The target is an archaeal protein with an ArsR-type helix-turn-helix domain. The site is mostly helical, with flanking loops, and mixes aromatic and aliphatic side chains with several acidic ones. The binder is a 125-residue nanobody.

Target sequence: MDQESIFIEVFGNNPVMKVLDFLITYQSYDYPLTEIAKNSEVSYSTLQTFWNNLEKNKIVIKTRRIGKSDMYKLNTTNPAVKQLIKLDWNLIKGTELESAI

Starting nanobody: QVQLQESGGGLVQAGGSLRLSCAASGRISGIFAVGWYRQAPGKEREFVATINWGEYSLYADSVKGRFTISRDNAKNTVYLQMNSLKPEDTAVYYCAAGLRKYSSRLSSAESYDYWGQGTQVTVSS

Predicted structure:
């Protein structure tokens, strides 16, 4: 596979989009920042440059604390986030045209 | 490691219903989607339906309106409710789990990393 997802193909292979792609893909679970960075293939230091903006604008939320780690996930109650998730799904559906075209 | 355990297959008359179950265990926090494929004798494996762990599902045109895929996240189980069954639905049904959205086609078998052993569904006329 020479591409990771339609979301990245459309919006670009950059740190913010890679993190959003991960969070949308695994929206049912929460993760510590170290795991978000690792699974998004973004350095922890790079993640920290924009994480506060995502939290401030309620795109992500802290769910709980486990040991020394705060856990985060996509804030799916935010209408803007709901539209982002729907947009990703519509892009996925666009690749699944089962017609003869 | 993800393990998938299928159940619910069997013999049913045309027009009848069956519900297939796919229980997922192991490292399930990394599952993006769980889907169903089927393969009839002498035919290639064909996509039936898939559901992500969010709220969205996708169906093959041949089963739309008759089959419903759903999930129970508490039990880590995905269901395929098959109504109005036809003889052409006869096949071995496979449950499959995809870990990543690294493929742009969820209907492609290559998007799924783990597969169950299959359960036979036979629809008699």
């Amino acid at each position: 596979m020479d591409q990771e997802s339609i979301f990245i193909e459309v919006f670009g292979n950059n740190p913010v989009m890679k993190v959003l792609d991960f969070l949308i893909t695994y929206q049912s679970y929460d993760y510590p920042l170290t795991e978000i960075a690792k699974n998004s293939e973004v350095s922890y230091s790079t993640l920290q440059t924009f994480w506060n903006n995502l939290e401030k604008n309620k795109i992500v939320i802290k769910t709980r604390r486990i040991g020394k780690s705060d856990m985060y996930k996509l804030n799916t109650t935010n209408p803007a986030v709901k539209q982002l998730i729907k947009l990703d799904w519509n892009l996925i559906k666009g690749t699944e045209l089962e017609s003869a075209i | 490691q993800v393990q998938l355990q299928e159940s619910g297959g069997g013999l049913v008359q045309a027009g009848g219903s069956l519900r297939l179950s796919c229980a997922a265990s192991g490292r399930i926090s990394g599952i993006f989607a769980v889907g169903w494929y089927r393969q009839a004798p002498g035919k290639e494996r064909e996509f039936v339906a898939t559901i992500n762990w969010g709220e969205y599902s996708l169906y093959a045109d041949s089963v739309k309106g008759r089959f419903t895929i759903s999930r129970d996240n508490a039990k880590n189980t995905v269901y395929l409710q098959m109504n109005s069954l036809k003889p052409e639905d006869t096949a071995v049904y496979y449950c499959a789990a995809g870990l990543r959205k690294y493929s742009s086609r969820l209907s492609s078998a290559e998007s799924y990393d783990y597969w169950g052993q299959g359960t036979q569904v036979t629809v008699s006329s």

All structures and all effects of sequence changes here are computed predictions, not measurements. Numbering runs sequentially along each chain, without an antibody scheme. Each variant is built from and compared with the parent, meaning the best design so far, and every change is in the binder.

## Variant 1

Leu58 to Arg in CDR2 comes with Arg105 to Lys in CDR3. Both original residues rest against target Glu96, and Arg105 also hydrogen-bonds to the backbone of target Thr95. Predicted engagement of the target wanes, so the starting design remains the parent. No reliable bound arrangement emerges, though the shorter lysine may be unable to reproduce arginine's contacts.

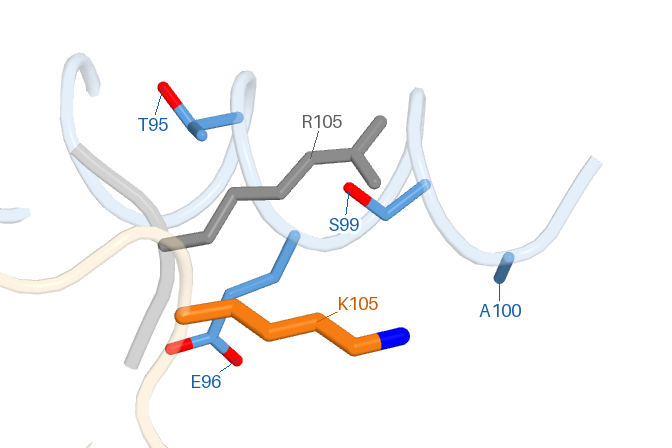
Arg105 to Lys near target Thr95 and Glu96, with the old side chain gray, the new one orange and target residues blue. Only one of the repeated predictions is pictured each time, with dashes for its possible hydrogen bonds; the discussion ignores those that don't recur across predictions.

## Variant 2

CDR3 takes Arg100 to Asn and Lys101 to Tyr. Arg100 only grazes target Tyr26, whereas Lys101 forms salt bridges with target Asp21 and Asp88 and a hydrogen bond with Thr25. The pair is predicted to hurt binding and is dropped. The complex is too uncertain to read, but removing a positive charge between two carboxylates is a plausible cost.

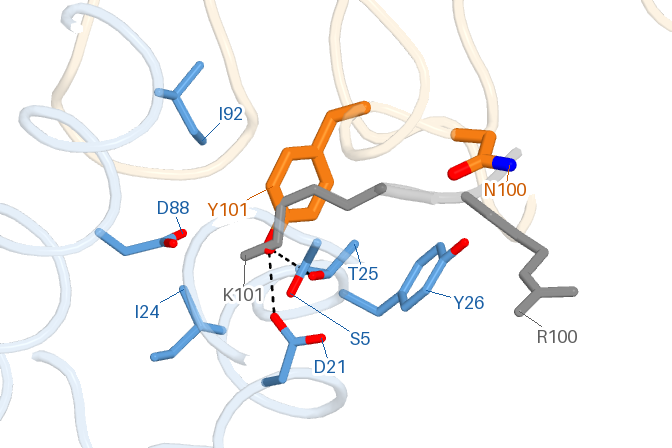
Lys101 to Tyr and Arg100 to Asn, with target Asp21, Thr25, Tyr26 and Asp88.

## Variant 3

In CDR1, the changes are Ser29 to Leu and Gly30 to Ile. Ser29 lies against target Tyr29 and makes a backbone hydrogen bond to target Tyr31, while Gly30 brushes target Tyr26. Afterward, the binder is expected to hold on more loosely than the parent, which stays. Its placement is uncertain; two larger hydrophobic side chains might distort this loop.

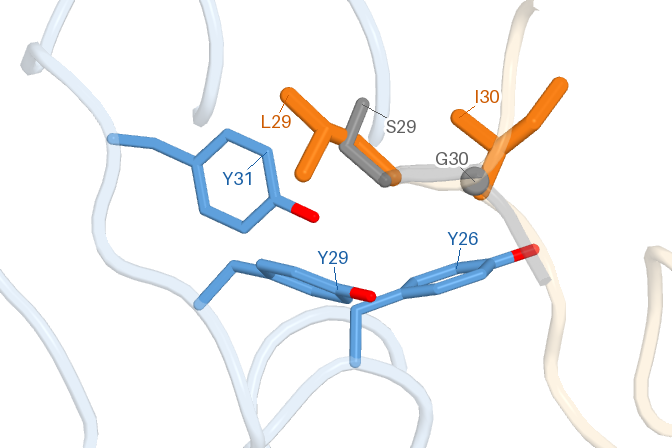
Ser29 to Leu and Gly30 to Ile, with target Tyr26, Tyr29 and Tyr31.

## Variant 4

Lys101 to His alters the residue bridging the target's aspartates, and Ser107 to Asn alters a CDR3 residue that hydrogen-bonds to target Glu96 through both backbone and side chain. Modelled engagement weakens, and neither change is kept. The new contacts are unresolved, but histidine is short and mostly uncharged, so it probably replaces lysine poorly.

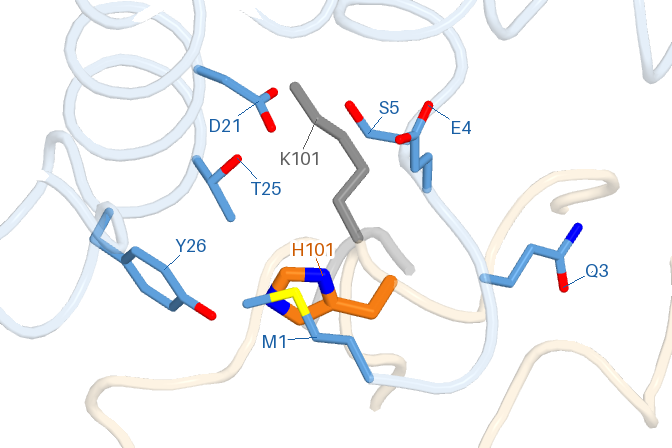
Lys101 to His, with target Ser5, Asp21 and Thr25.

## Variant 5

Trp53 to Leu in CDR2 accompanies Lys101 to Arg. Trp53 packs and hydrogen-bonds with target Ser28 and Tyr29, and Lys101 pairs with the aspartates. The combination hurts computed binding and is discarded, with no dependable structure to inspect. Since arginine preserves the charge, losing the large indole ring is the likelier cause, although the changes are not separated.

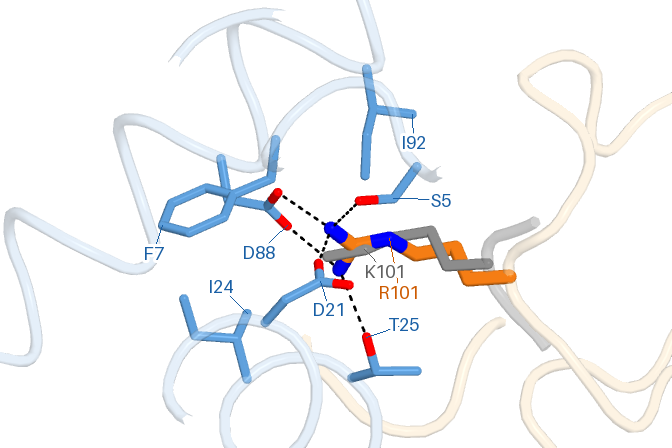
Lys101 to Arg, with target Asp21, Thr25 and Asp88.

## Variant 6

Phe32 to Thr and Trp53 to Val replace a CDR1 ring lying on target Thr25 and the indole beside target Ser28 and Tyr29. The predicted hold is looser than the parent's, so both aromatics stay. The binder finds no convincing position, perhaps because small branched side chains cannot fill the space the rings leave.

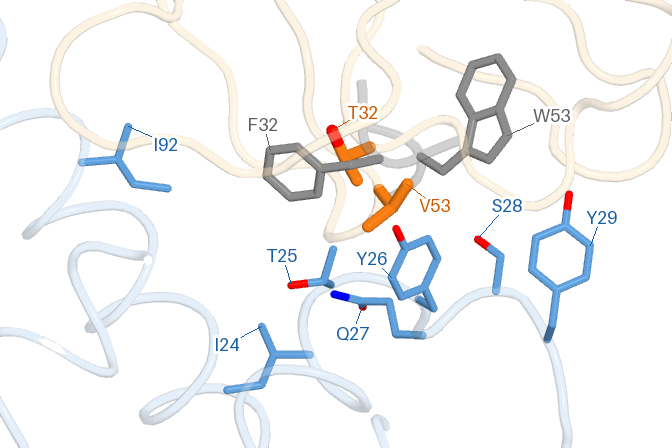
Trp53 to Val and Phe32 to Thr, with target Thr25, Ser28 and Tyr29.

## Variant 7

Here CDR3 gets Tyr102 to Phe and Ser107 to Asp. The tyrosine touches target Met1, and the serine hydrogen-bonds to target Glu96. Computed engagement falls, and the parent stands. There is no trustworthy geometry, but an aspartate beside that glutamate could well be repelled.

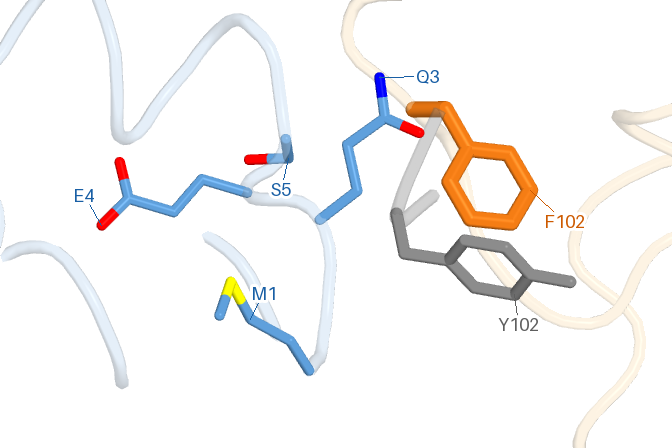
Tyr102 to Phe, with target Met1, Gln3, Glu4 and Ser5.

## Variant 8

Ile28 to Thr in CDR1 is paired with Ser104 to Tyr in CDR3. Ile28 bonds through its backbone to target Tyr29, and Ser104 skims target Gln3 and Thr95. The pair is roughly neutral for predicted binding and is not carried forward. Thr28 keeps the backbone bond and Tyr104 hardly reaches target Thr95, suggesting that neither side chain contributes much here.

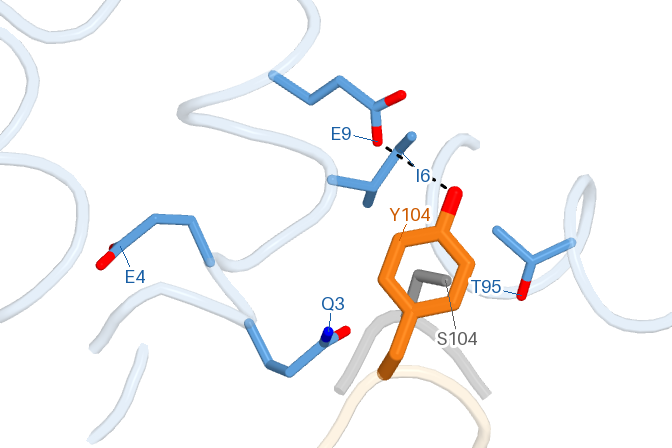
Ser104 to Tyr, with target Gln3 and Thr95.

## Variant 9

This variant combines Ile31 to Trp in CDR1 with Tyr56 to Leu in CDR2. Ile31 has marginal contact with target Tyr26, while Tyr56 leans on target Trp89. The binder is modelled to grip more loosely than the parent, which is retained. With the complex unresolved, lost aromatic packing and crowding by the new tryptophan both remain possible.

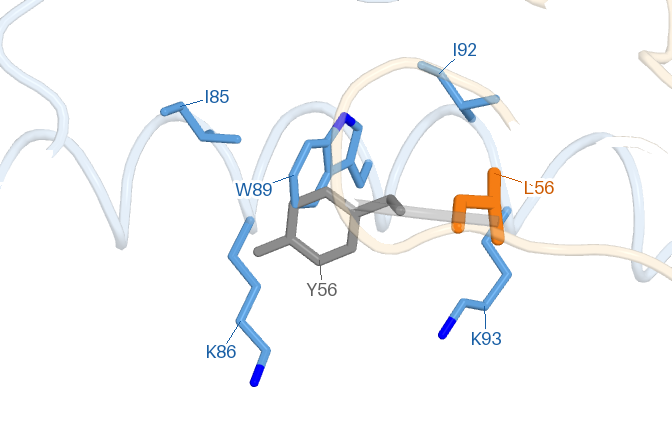
Tyr56 to Leu, with target Ile85, Trp89 and Ile92.

## Variant 10

Ser107 to Arg and Glu110 to Gln both fall in CDR3, where the serine bonds to target Glu96 and the glutamate just reaches target Met1. Predicted engagement declines, and the variant is set aside without a clear bound structure. A more positive loop might seem suited to an acidic site, but serine's small size and hydroxyl may matter more.

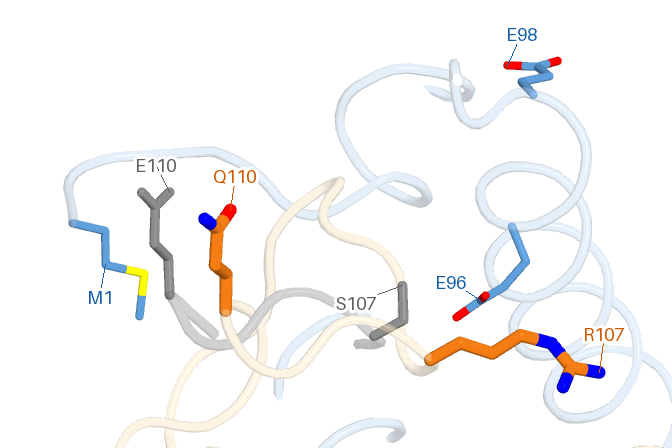
Ser107 to Arg and Glu110 to Gln, with target Met1, Glu96 and Glu98.

## Variant 11

Asn52 to Leu in CDR2 comes with Leu99 to Thr in CDR3. Asn52 scarcely meets target Trp89, and Leu99 makes a backbone hydrogen bond to target Tyr26. Together they help predicted binding greatly, and this variant becomes the parent.

Leu52 now packs against target Trp89 and Ile92, while Thr99 keeps the backbone bond. Binder Trp53 gains packing with target Ile24 and hydrogen bonds to the backbones of target Ile24 and Thr25, although binder Ile28 loses its bond to target Tyr29. Better coverage of the hydrophobic patch and a better seated Trp53 probably explain the gain, but neither change is tested alone.

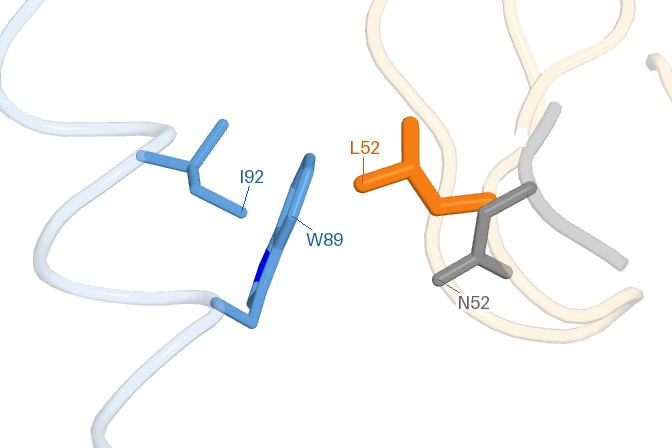
Asn52 to Leu, with target Trp89 and Ile92.

## Variant 12

The changes are Phe32 to Leu and Tyr56 to Trp. In the new parent, Phe32 sits on target Thr25, and Tyr56 on target Ile85 and Trp89. The binder is expected to hold on far more loosely, so both changes are rejected. No credible complex emerges. Both replacements are hydrophobic, which suggests that at least one position needs a particular shape.

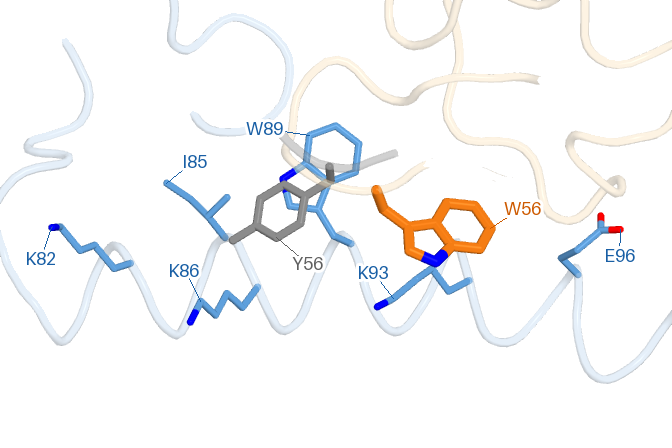
Tyr56 to Trp, with target Ile85, Lys86 and Trp89.

## Variant 13

Thr99 to Asp is combined with Arg105 to His. Binder Thr99 has the backbone bond to target Tyr26, and Arg105 lies along target Glu96 and Ser99. Modelled engagement wanes, leaving the parent in place. Asp99 keeps the bond, but His105 only grazes target Thr95 and Glu96, and binder Trp53 loses its packing against target Asp88. Shorter reach and a more negative loop likely suit this acidic surface poorly.

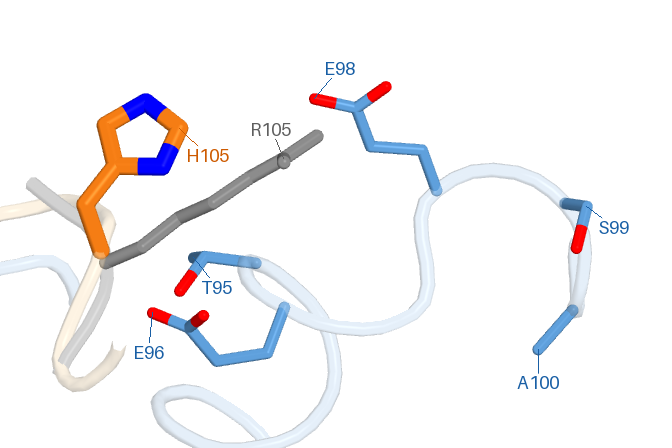
Arg105 to His, with target Thr95, Glu96 and Ser99.

## Variant 14

Leu58 to Lys replaces a side chain resting on target Glu96, and Ser104 to Met replaces one that brushes target Gln3 and Thr95. The pair is computed to hurt binding and is not kept. Lys58 still meets target Glu96, as binder Leu106 now does, and Met104 makes only glancing contact. These contacts do not explain the loss.

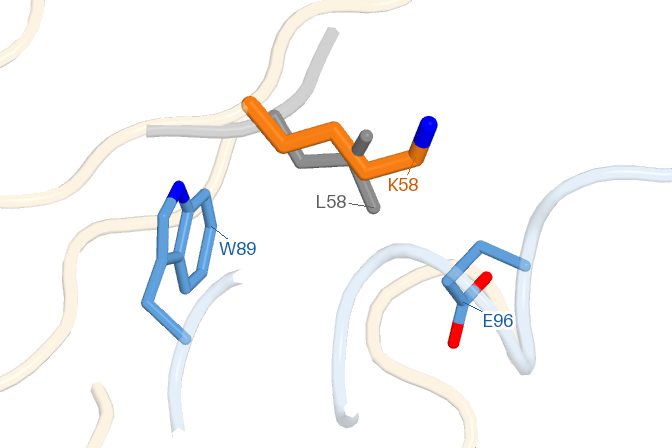
Leu58 to Lys, with target Trp89 and Glu96.

## Variant 15

Leu52 to Tyr goes with Arg105 to Asn. The leucine covers target Trp89 and Ile92, and the arginine contacts target Glu96 and Ser99. The predicted hold is looser than that of the parent, which carries on.

Both new residues keep those partners, Asn105 adds a hydrogen bond to target Ser99, and binder Tyr102 gains packing with target Gln3. However, binder Trp53 and Leu106 lose their packing against target Asp88 and Ile92, respectively. The bulkier Tyr52 may displace its neighbors, or arginine's charge may be missed.

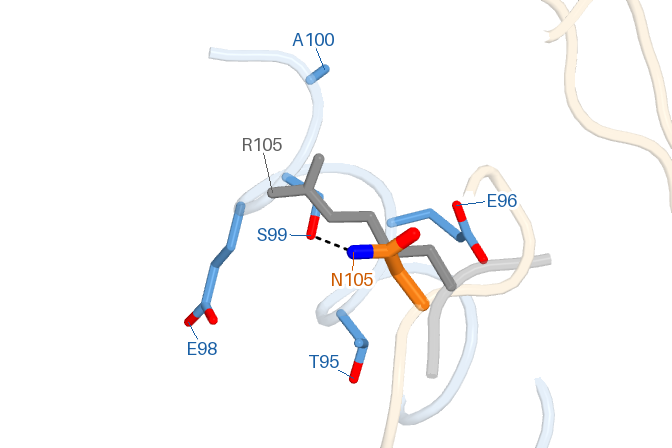
Arg105 to Asn, with target Thr95, Glu96 and Ser99.

## Variant 16

Gly30 to Arg is joined by Lys101 to Arg. Gly30 hardly contacts target Tyr26, while Lys101 engages target Ser5, Thr25, Asp21 and Asp88. Predicted engagement intensifies, making this the new parent.

Arg30 lies against target Tyr26. Arg101 keeps the contact with target Ser5, the hydrogen bond to Thr25 and the salt bridge to Asp21, though not the one to Asp88. The added packing against Tyr26 may supply the gain. Arginine is evidently acceptable at 101 in this background, which supports suspecting the Trp53 change in variant 5.

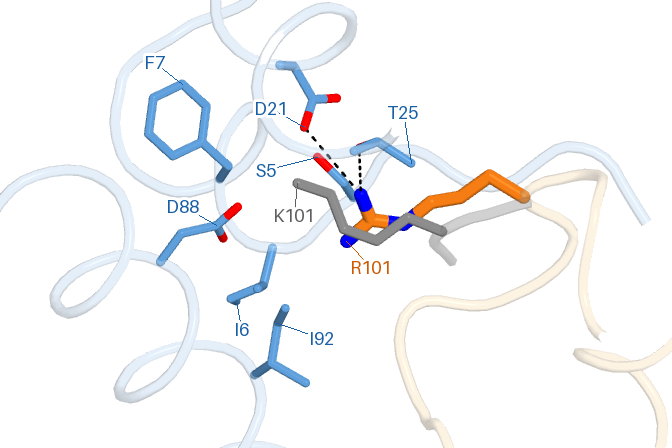
Lys101 to Arg, with target Ser5, Asp21, Thr25 and Asp88.

## Variant 17

Ile28 to Thr and Tyr102 to Ser alter residues that now make only faint contacts, the first with target Tyr29 and the second with target Met1 and Gln3. The pair is predicted to help binding, and both changes are kept.

Thr28 has no stable target contact, and Ser102 merely skims target Gln3, Glu4 and Ser5. Nearby, binder Ser103 gains a hydrogen bond to target Gln3, and binder Arg105 regains one to the backbone of target Thr95. The benefit therefore looks indirect, perhaps because a smaller residue lets CDR3 settle.

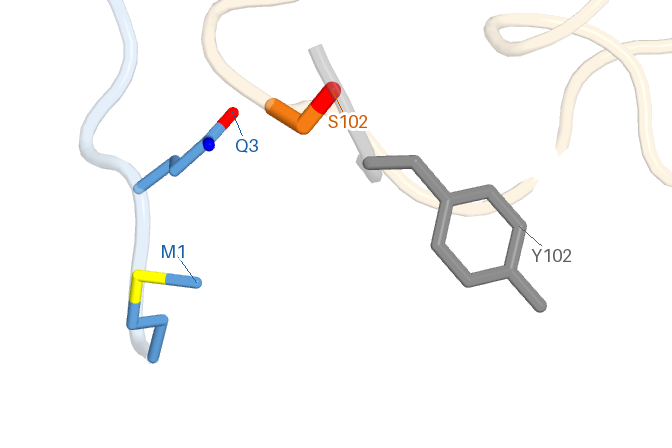
Tyr102 to Ser, with target Met1 and Gln3.

## What the predictions favor

Variant 17 is the best design overall, with far better predicted binding than the start. It carries Ile28 to Thr, Gly30 to Arg, Asn52 to Leu, Leu99 to Thr, Lys101 to Arg and Tyr102 to Ser, and its interface is confidently modelled.

Final nanobody: QVQLQESGGGLVQAGGSLRLSCAASGRTSRIFAVGWYRQAPGKEREFVATILWGEYSLYADSVKGRFTISRDNAKNTVYLQMNSLKPEDTAVYYCAAGTRRSSSRLSSAESYDYWGQGTQVTVSS

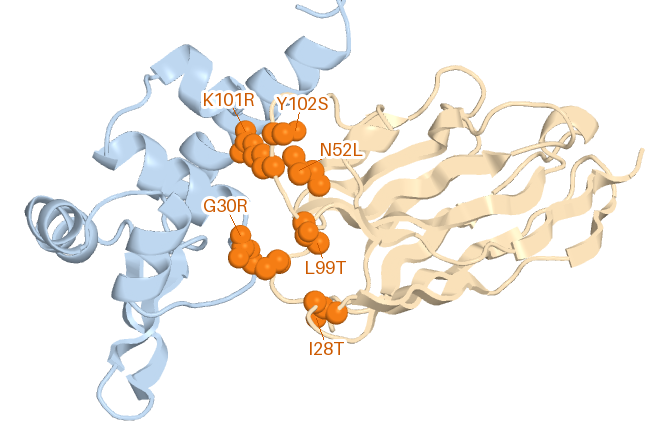
The whole final complex, with the target pale blue, the binder pale orange and side chains that differ from the start as orange spheres.

Because the changes come in pairs, preferences at single positions are inferences. In CDR2, the predictions favor hydrophobic cover for target Trp89: a medium aliphatic side chain at 52, supported by Tyr56 and Leu58. They also favor tryptophan at 53, which in the final model packs among target Ile24, Thr25, Gln27, Ile85, Asp88 and Ile92 and hydrogen-bonds to the target backbone. In CDR1, Ser29, Arg30 and Phe32 cover target Tyr29, Tyr26 and Thr25, respectively.

In CDR3, they favor a long, positive side chain at 101, where the final arginine bridges both target Asp21 and Asp88. Binder Arg105, Leu106 and a small hydrogen-bonding Ser107 hold the target helix from Ile92 to Glu96, while Thr99 bonds through its backbone to target Tyr26 and a small residue suits position 102.

The predictions argue against removing the charge at binder position 101, shortening Arg105, replacing Ser107, putting a positive charge at 58 or a bulky ring at 52, and swapping the aromatics at 32, 53 and 56, even for other hydrophobic residues.